Student: The target is a KTSC domain-containing protein from Alkalicoccus.

Target sequence: MEWTNLHSGKFQRIGYDAEIKQLHVKLHDGRYIIFYEVRESDYVGMFSSSNMNDYFDTNIRGRFPEEEVYSRSSENEA

Starting nanobody, numbered sequentially: QVQLVETGGGLVQAGGSLRLSCVASGGSFDIYIMGWFRQAPGKERDFVAGIVILSGSTYYQDSVKGRFTISRDNAKNTVYLQMNSLKPEDTAVYYCKAEARSRRNAGLFEFVWGRGTLVTVSS

Backbone model:
């Protein structure tokens, strides 16, 4: 899994794995979301868009199977 | 950090050609994607072309397909944009963009922009 650390916008980190077609996003509000069945051409839109936040909201969110992961931020089991 | 420097812009007549270059430098980085954007006066910065370094896959805005070709020299960390059959609407400042990962900082990635090079296509 390769991660991109983003210093502005809604994204704290994003990671994409082309072999398993998974996009992982960590938002600066603490949410961690996994998107499934994301092809390389779909991920490249995160790069190619003039506004990555708008691209994500329009073309990724709600368009691929997704799972919000709470185990790292919400469970806090030491 | 990674720096991107564009060269090759200039004034050209409609129907002409230009080749832009973007050189990435500034330390030990892996580059995942490199590409070109352009911004005409009063317009948003729009995607032109991109290349995924590992797969070699190329991506183009529809308006430049068949006229522009993106390529990379991996040994030089350089990306080229060959622009043929240029039209006045191609007039813009062309910016290089990269998605880079620092080898020294254990997987830190960022988007990096060049300063741009002006392309003017006269009718």
């Amino acid at each position: 899994m390769e991660w991109t650390n983003l210093h502005s916008g809604k994204f704290q980190r994003i990671g994409y794995d082309a072999e398993i077609k998974q996009l992982h996003v960590k938002l600066h509000d603490g949410r961690y979301i996994i998107f499934y069945e994301v092809r390389e051409s779909d991920y490249v839109g995160m790069f190619s868009s003039s506004n990555m936040n708008d691209y994500f909201d329009t073309n990724i969110r709600g368009r691929f199977p997704e799972e919000e992961v709470y185990s790292r931020s919400s469970e806090n089991e030491a | 950090q990674v720096q991107l420097v564009e060269t090759g812009g200039g004034l050209v007549q409609a129907g002409g050609s230009l080749r832009l270059s973007c050189v990435a430098s500034g330390g030990s980085f892996d580059i995942y994607i490199m590409g070109w954007f352009r911004q005409a006066p009063g317009k948003e910065r729009d995607f032109v072309a991109g290349i995924v370094i590992l797969s070699g896959s190329t991506y183009y805005q529809d308006s430049v397909k068949g006229r522009f070709t993106i390529s990379r020299d991996n040994a030089k960390n350089t990306v080229y944009l060959q622009m043929n059959s240029l039209k006045p609407e191609d007039t813009a400042v062309y910016y290089c963009k990269a998605e880079a990962r620092s080898r020294r900082n254990a997987g830190l990635f960022e988007f990096v922009w060049g300063r741009g090079t002006l392309v003017t296509v006269s009718s």

Tutor: Every structure and change in binding described here is a prediction, not a measurement.

Student: How does the binder fare with G35M and Y59K?

Tutor: That variant is strongly disfavored by the calculation. In the starting design, G35 in CDR1 just grazes the target's F47, while Y59 in CDR2 hydrogen-bonds to the target's E40 and rests against S41 and V44. The variant has no reliable binding geometry. Methionine may crowd the site and lysine may replace the ring poorly, but their effects cannot be separated.

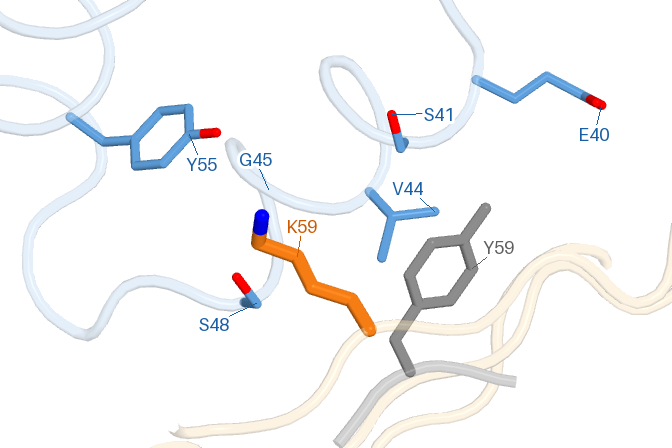
Y59K is shown near target E40, S41 and V44, with the old side chain gray, the new one orange and target residues blue. The close-ups each come from a single predicted structure, whose polar contacts are dashed; the text goes by what most predictions agree on, which may be fewer bonds.

Student: What about Y59I on its own?

Tutor: It is inferior to the starting design by the score, and its placement is uncertain. Isoleucine is hydrophobic, but it has neither a hydroxyl for the target's E40 nor a flat ring to lay against S41 and V44. Tyrosine probably suits this spot because it supplies both.

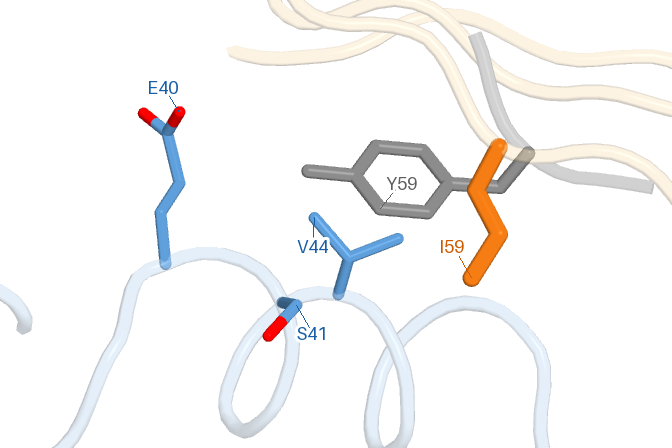
Y59I is shown with target E40, S41 and V44.

Student: And V52H together with S57R?

Tutor: The calculation disfavors that pair heavily. Both CDR2 residues originally meet the target's E40, V52 by packing and S57 through a hydrogen bond. Arginine might seem a natural partner for glutamate, yet no dependable arrangement emerges. Perhaps the larger side chains do not fit around E40, though either could be responsible.

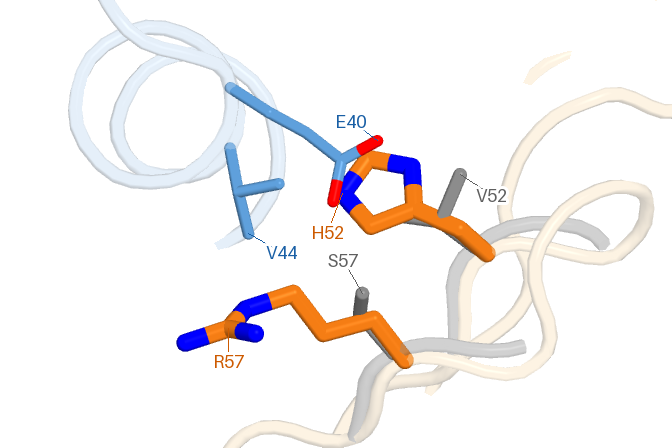
V52H and S57R are overlaid on the earlier design's pose near target E40 and V44.

Student: What happens with just V52L?

Tutor: By the score it is inferior, so the starting design remains the current lead. Leucine keeps valine's hydrophobic character but is longer and branches farther from the backbone. The model cannot place this variant with confidence. Along with the histidine variant, that suggests limited room beside the target's E40.

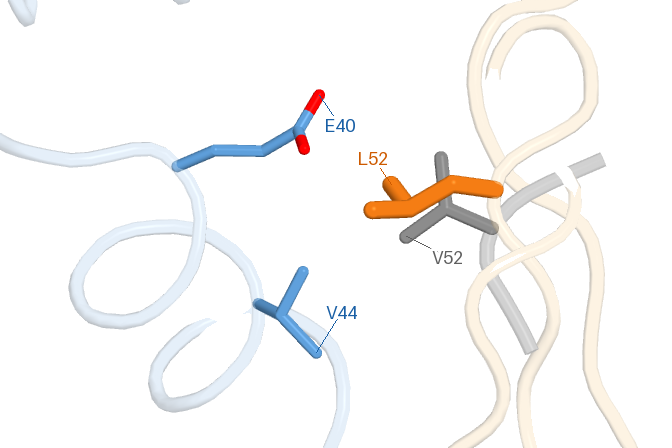
V52L appears beside target E40 and V44.

Student: How do L108M and E110P do in CDR3?

Tutor: They are disfavored by the calculation. In the current lead, L108 lies against the target's N5, which E110 only brushes. The variant's binding mode is unresolved. Between these positions, the binder's F109 makes a backbone hydrogen bond with N5, and proline might distort that stretch, although the methionine could also matter.

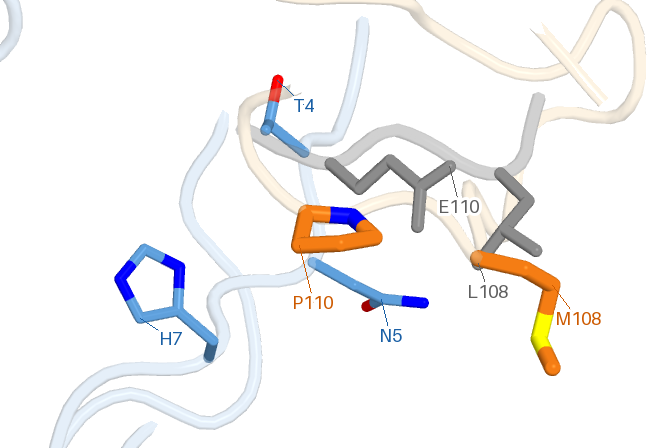
L108M and E110P are drawn with target T4, N5 and H7.

Student: Suppose V52L is combined with L108S?

Tutor: The combination scores as inferior to the current lead, again without a trustworthy pose. It alters the residue beside the target's E40 and swaps the leucine against N5 for a small polar side chain. Since V52L is already disfavored alone, this says little about serine itself.

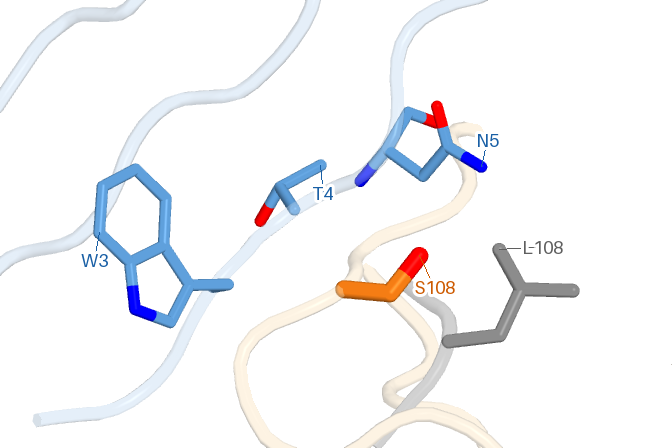
L108S is overlaid on the earlier design's pose near target W3, T4 and N5.

Student: What do G35A and E110Q give?

Tutor: A variant that the calculation disfavors. G35 and E110 make only marginal contact, with the target's F47 and N5 respectively, and the changes merely add a methyl group and remove a charge. Still, the complex is no longer predicted with confidence. Such light contacts do not explain the result.

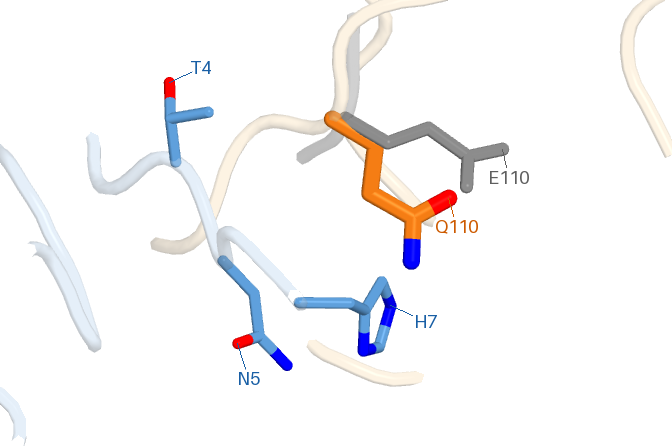
E110Q is overlaid on the earlier design's pose near target T4, N5 and H7.

Student: What about K97T with R101H?

Tutor: That variant is far inferior by the score. In CDR3, K97 lies along the target's F47 and hydrogen-bonds to its backbone, while R101 forms a salt bridge with the target's E2. No reliable pose remains. Threonine is probably too short to replace lysine, and histidine, shorter than arginine and mostly neutral, is a poor salt-bridge partner. Either loss could contribute.

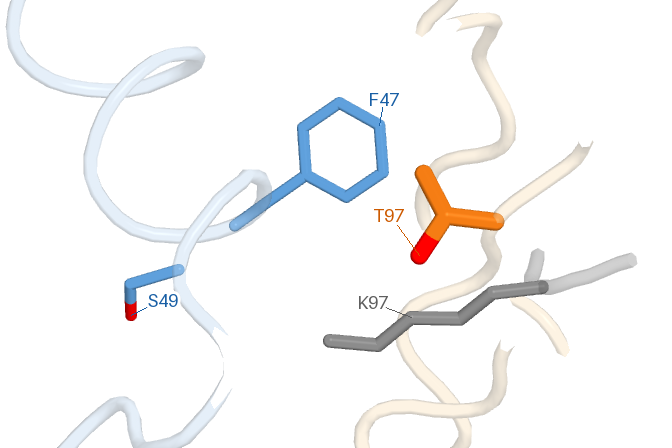
K97T is shown with target F47 and S49.

Student: How does the calculation treat S28E and L54S?

Tutor: It favors them strongly, and this variant becomes the current lead. Neither position 28 in CDR1 nor 54 in CDR2 touches the target consistently, before or after. New packing appears elsewhere: the binder's I33 meets the target's Y43, E99 meets T4, and L108 meets W3. Both mutations make the binder more polar and may help its loops settle, but the contacts do not reveal how, or which mutation matters.

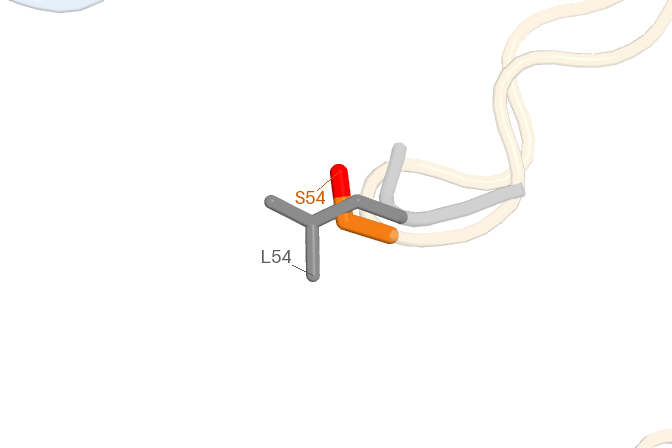
L54S is shown with no target residue close enough to draw.

Student: With those carried forward, what do Y32F and K97F do?

Tutor: The score puts them far below the current lead. F32 in CDR1 still rests against the target's Y43, as tyrosine does. F97 keeps contact with the target's F47 but cannot make lysine's hydrogen bond to its backbone. The binder's I33 also shifts from Y43 to V44, and E99 loses its packing against the target's F47. The missing hydrogen bond is a plausible cause, though Y32F is not cleared.

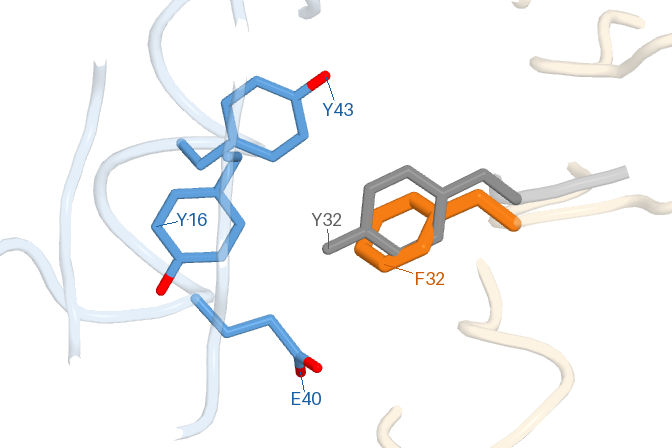
Y32F is drawn with target Y16, E40 and Y43.

Student: And I33L plus E99Y?

Tutor: These are sharply disfavored by the calculation. In the current lead, I33 in CDR1 nestles against the target's Y43 and F47. E99 in CDR3 touches both of those and T4, hydrogen-bonding to T4 and Y43. The variant cannot be positioned reliably. A bulky ring in place of the carboxylate, or a differently branched neighbor, may upset this closely fitted patch.

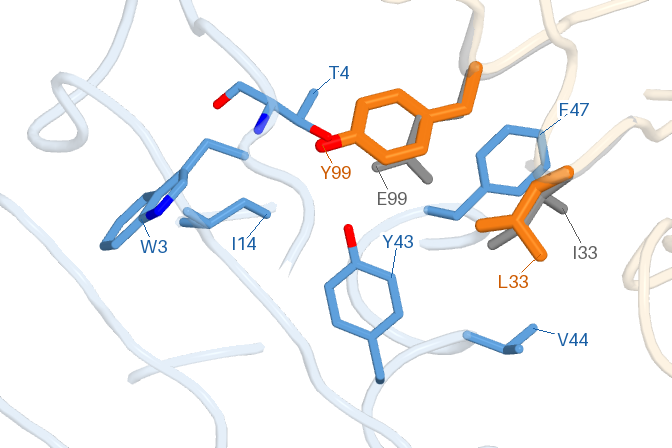
E99Y and I33L are overlaid on the earlier design's pose near target T4, Y43 and F47.

Student: What is the outcome for E110Y and F111A?

Tutor: The pair is much inferior by the score. E110 in the current lead hydrogen-bonds to the target's N5 and H7, and F111 sits among T4, L6, F47 and M52. The variant's pose is uncertain. Alanine would leave that largely hydrophobic patch unfilled, and tyrosine may not reproduce glutamate's polar contacts, so both are suspects.

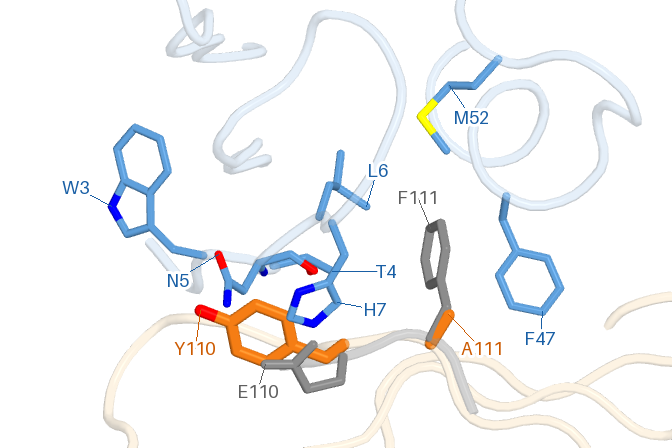
E110Y and F111A are overlaid on the earlier design's pose near target N5, L6, H7, F47 and M52.

Student: How about L108I alone?

Tutor: The calculation disfavors it by a wide margin. Leucine packs against the target's W3 and N5, whereas isoleucine touches N5 and R13 and makes a backbone hydrogen bond with W3. Meanwhile, the binder's E110 loses its hydrogen bonds to N5 and H7, and E99 loses its packing against T4. Branching next to the backbone may shift CDR3, so a local gain comes at a cost along the loop.

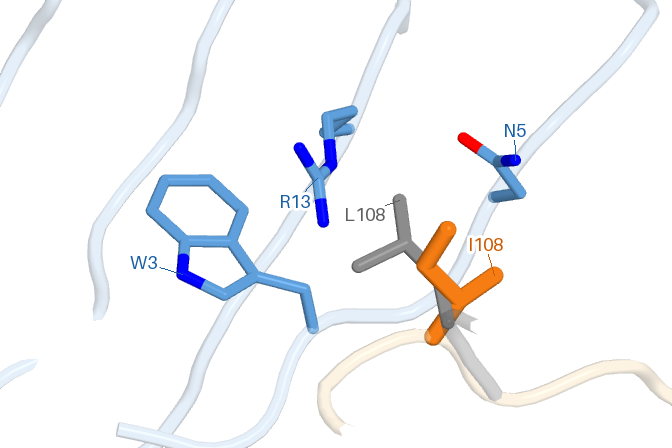
L108I appears with target W3, N5 and R13.

Student: What does F109Y do?

Tutor: It is superior by the score and joins the current lead. Like phenylalanine, tyrosine lies against the target's E2 and T4, with its backbone hydrogen-bonded to W3 and N5 in the target's strand. The added hydroxyl may suit these polar surroundings, but no new contact accounts for the gain.

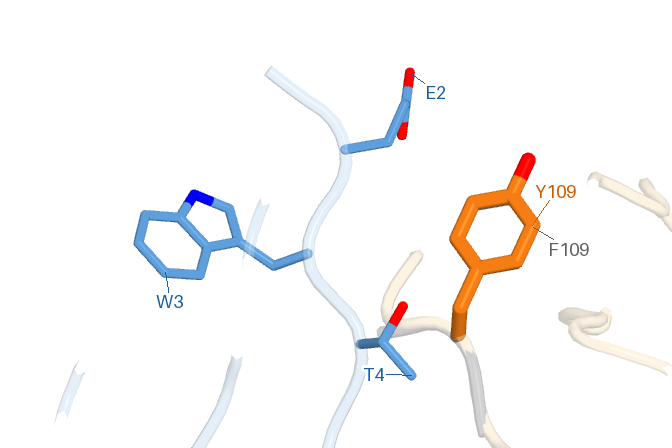
F109Y is shown beside target E2, W3 and T4.

Student: And Y59F with E99I?

Tutor: That variant is strongly disfavored by the calculation. Phenylalanine lacks the hydroxyl with which Y59 bonds to the target's E40, and isoleucine cannot make E99's hydrogen bonds to T4 and Y43. No convincing pose is found. Hydrophobic bulk seems an inadequate substitute for these polar groups, though neither mutation is tested alone.

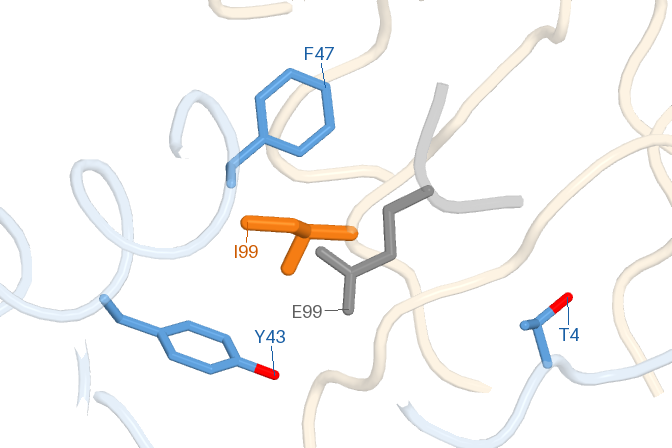
E99I is drawn with target T4, Y43 and F47.

Student: How do F29I and G107P compare with the current lead?

Tutor: They are favored by the calculation, and both are kept. Position 29 in CDR1 has no persistent target contact with either side chain, and position 107 in CDR3 only skims the target's E2 as glycine or proline. Proline might stiffen the loop just before the segment that pairs with the target's strand, but the contacts give no explanation, and F29I may contribute.

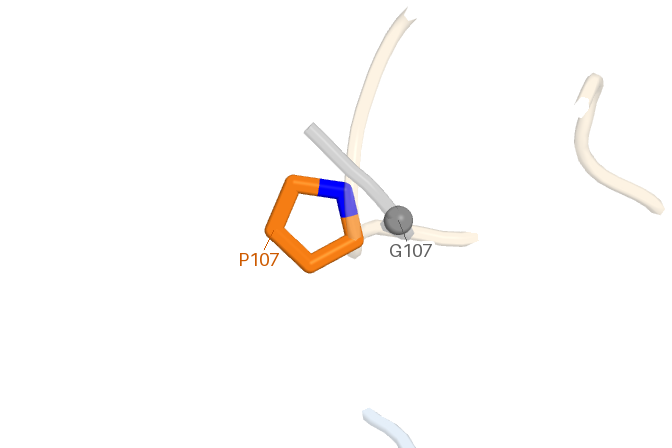
G107P is shown with no target residue close enough to draw.

Student: Which design is best overall?

Tutor: The one carrying S28E, F29I, L54S, G107P and F109Y. It is far superior to the start by the score, and its interface is confidently predicted.

Final sequence: QVQLVETGGGLVQAGGSLRLSCVASGGEIDIYIMGWFRQAPGKERDFVAGIVISSGSTYYQDSVKGRFTISRDNAKNTVYLQMNSLKPEDTAVYYCKAEARSRRNAPLYEFVWGRGTLVTVSS

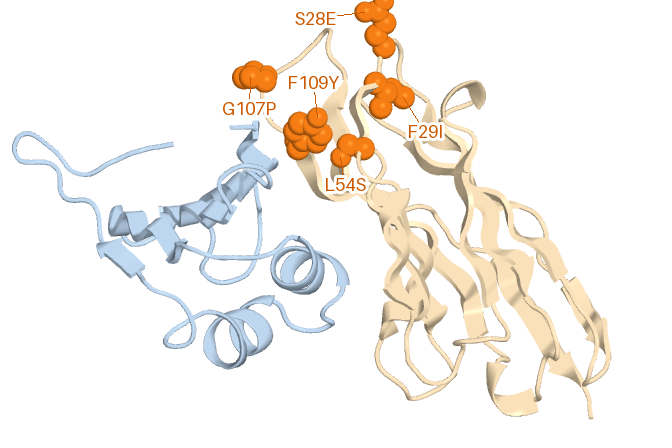
The final complex has the target in pale blue, the binder in pale orange and the side chains that differ from the start as orange spheres.

Student: What does this target want from a binder?

Tutor: The predictions favor compact and hydroxyl-bearing residues around the target's E40: the binder's V52 for packing, and S55, S57 and Y59 for hydrogen bonds. The target's Y43 and F47 take hydrophobic contacts, with the binder's Y32 on the former, F37 and F111 on the latter, and I33 on both. The binder's framework F37 and F47 also cover the target's S48. Polar partners belong here too, with the binder's K97 reaching the target's F47 backbone and E99 bridging T4 and Y43.

Along the target's N-terminal stretch, the predictions favor leucine at binder position 108, tyrosine at 109 with its backbone paired to W3 and N5, glutamate at 110 for N5 and H7, and arginine at 101 for E2.

They argue against enlarging the binder's G35 or V52, shrinking F111, or trading hydrogen-bonding side chains for hydrophobic ones, although much of that evidence comes from paired mutations. Even V52L and L108I are disfavored. The predicted gains come from preserving the central contacts, adding a hydroxyl at 109, and changing loop positions that make little or no contact with the target.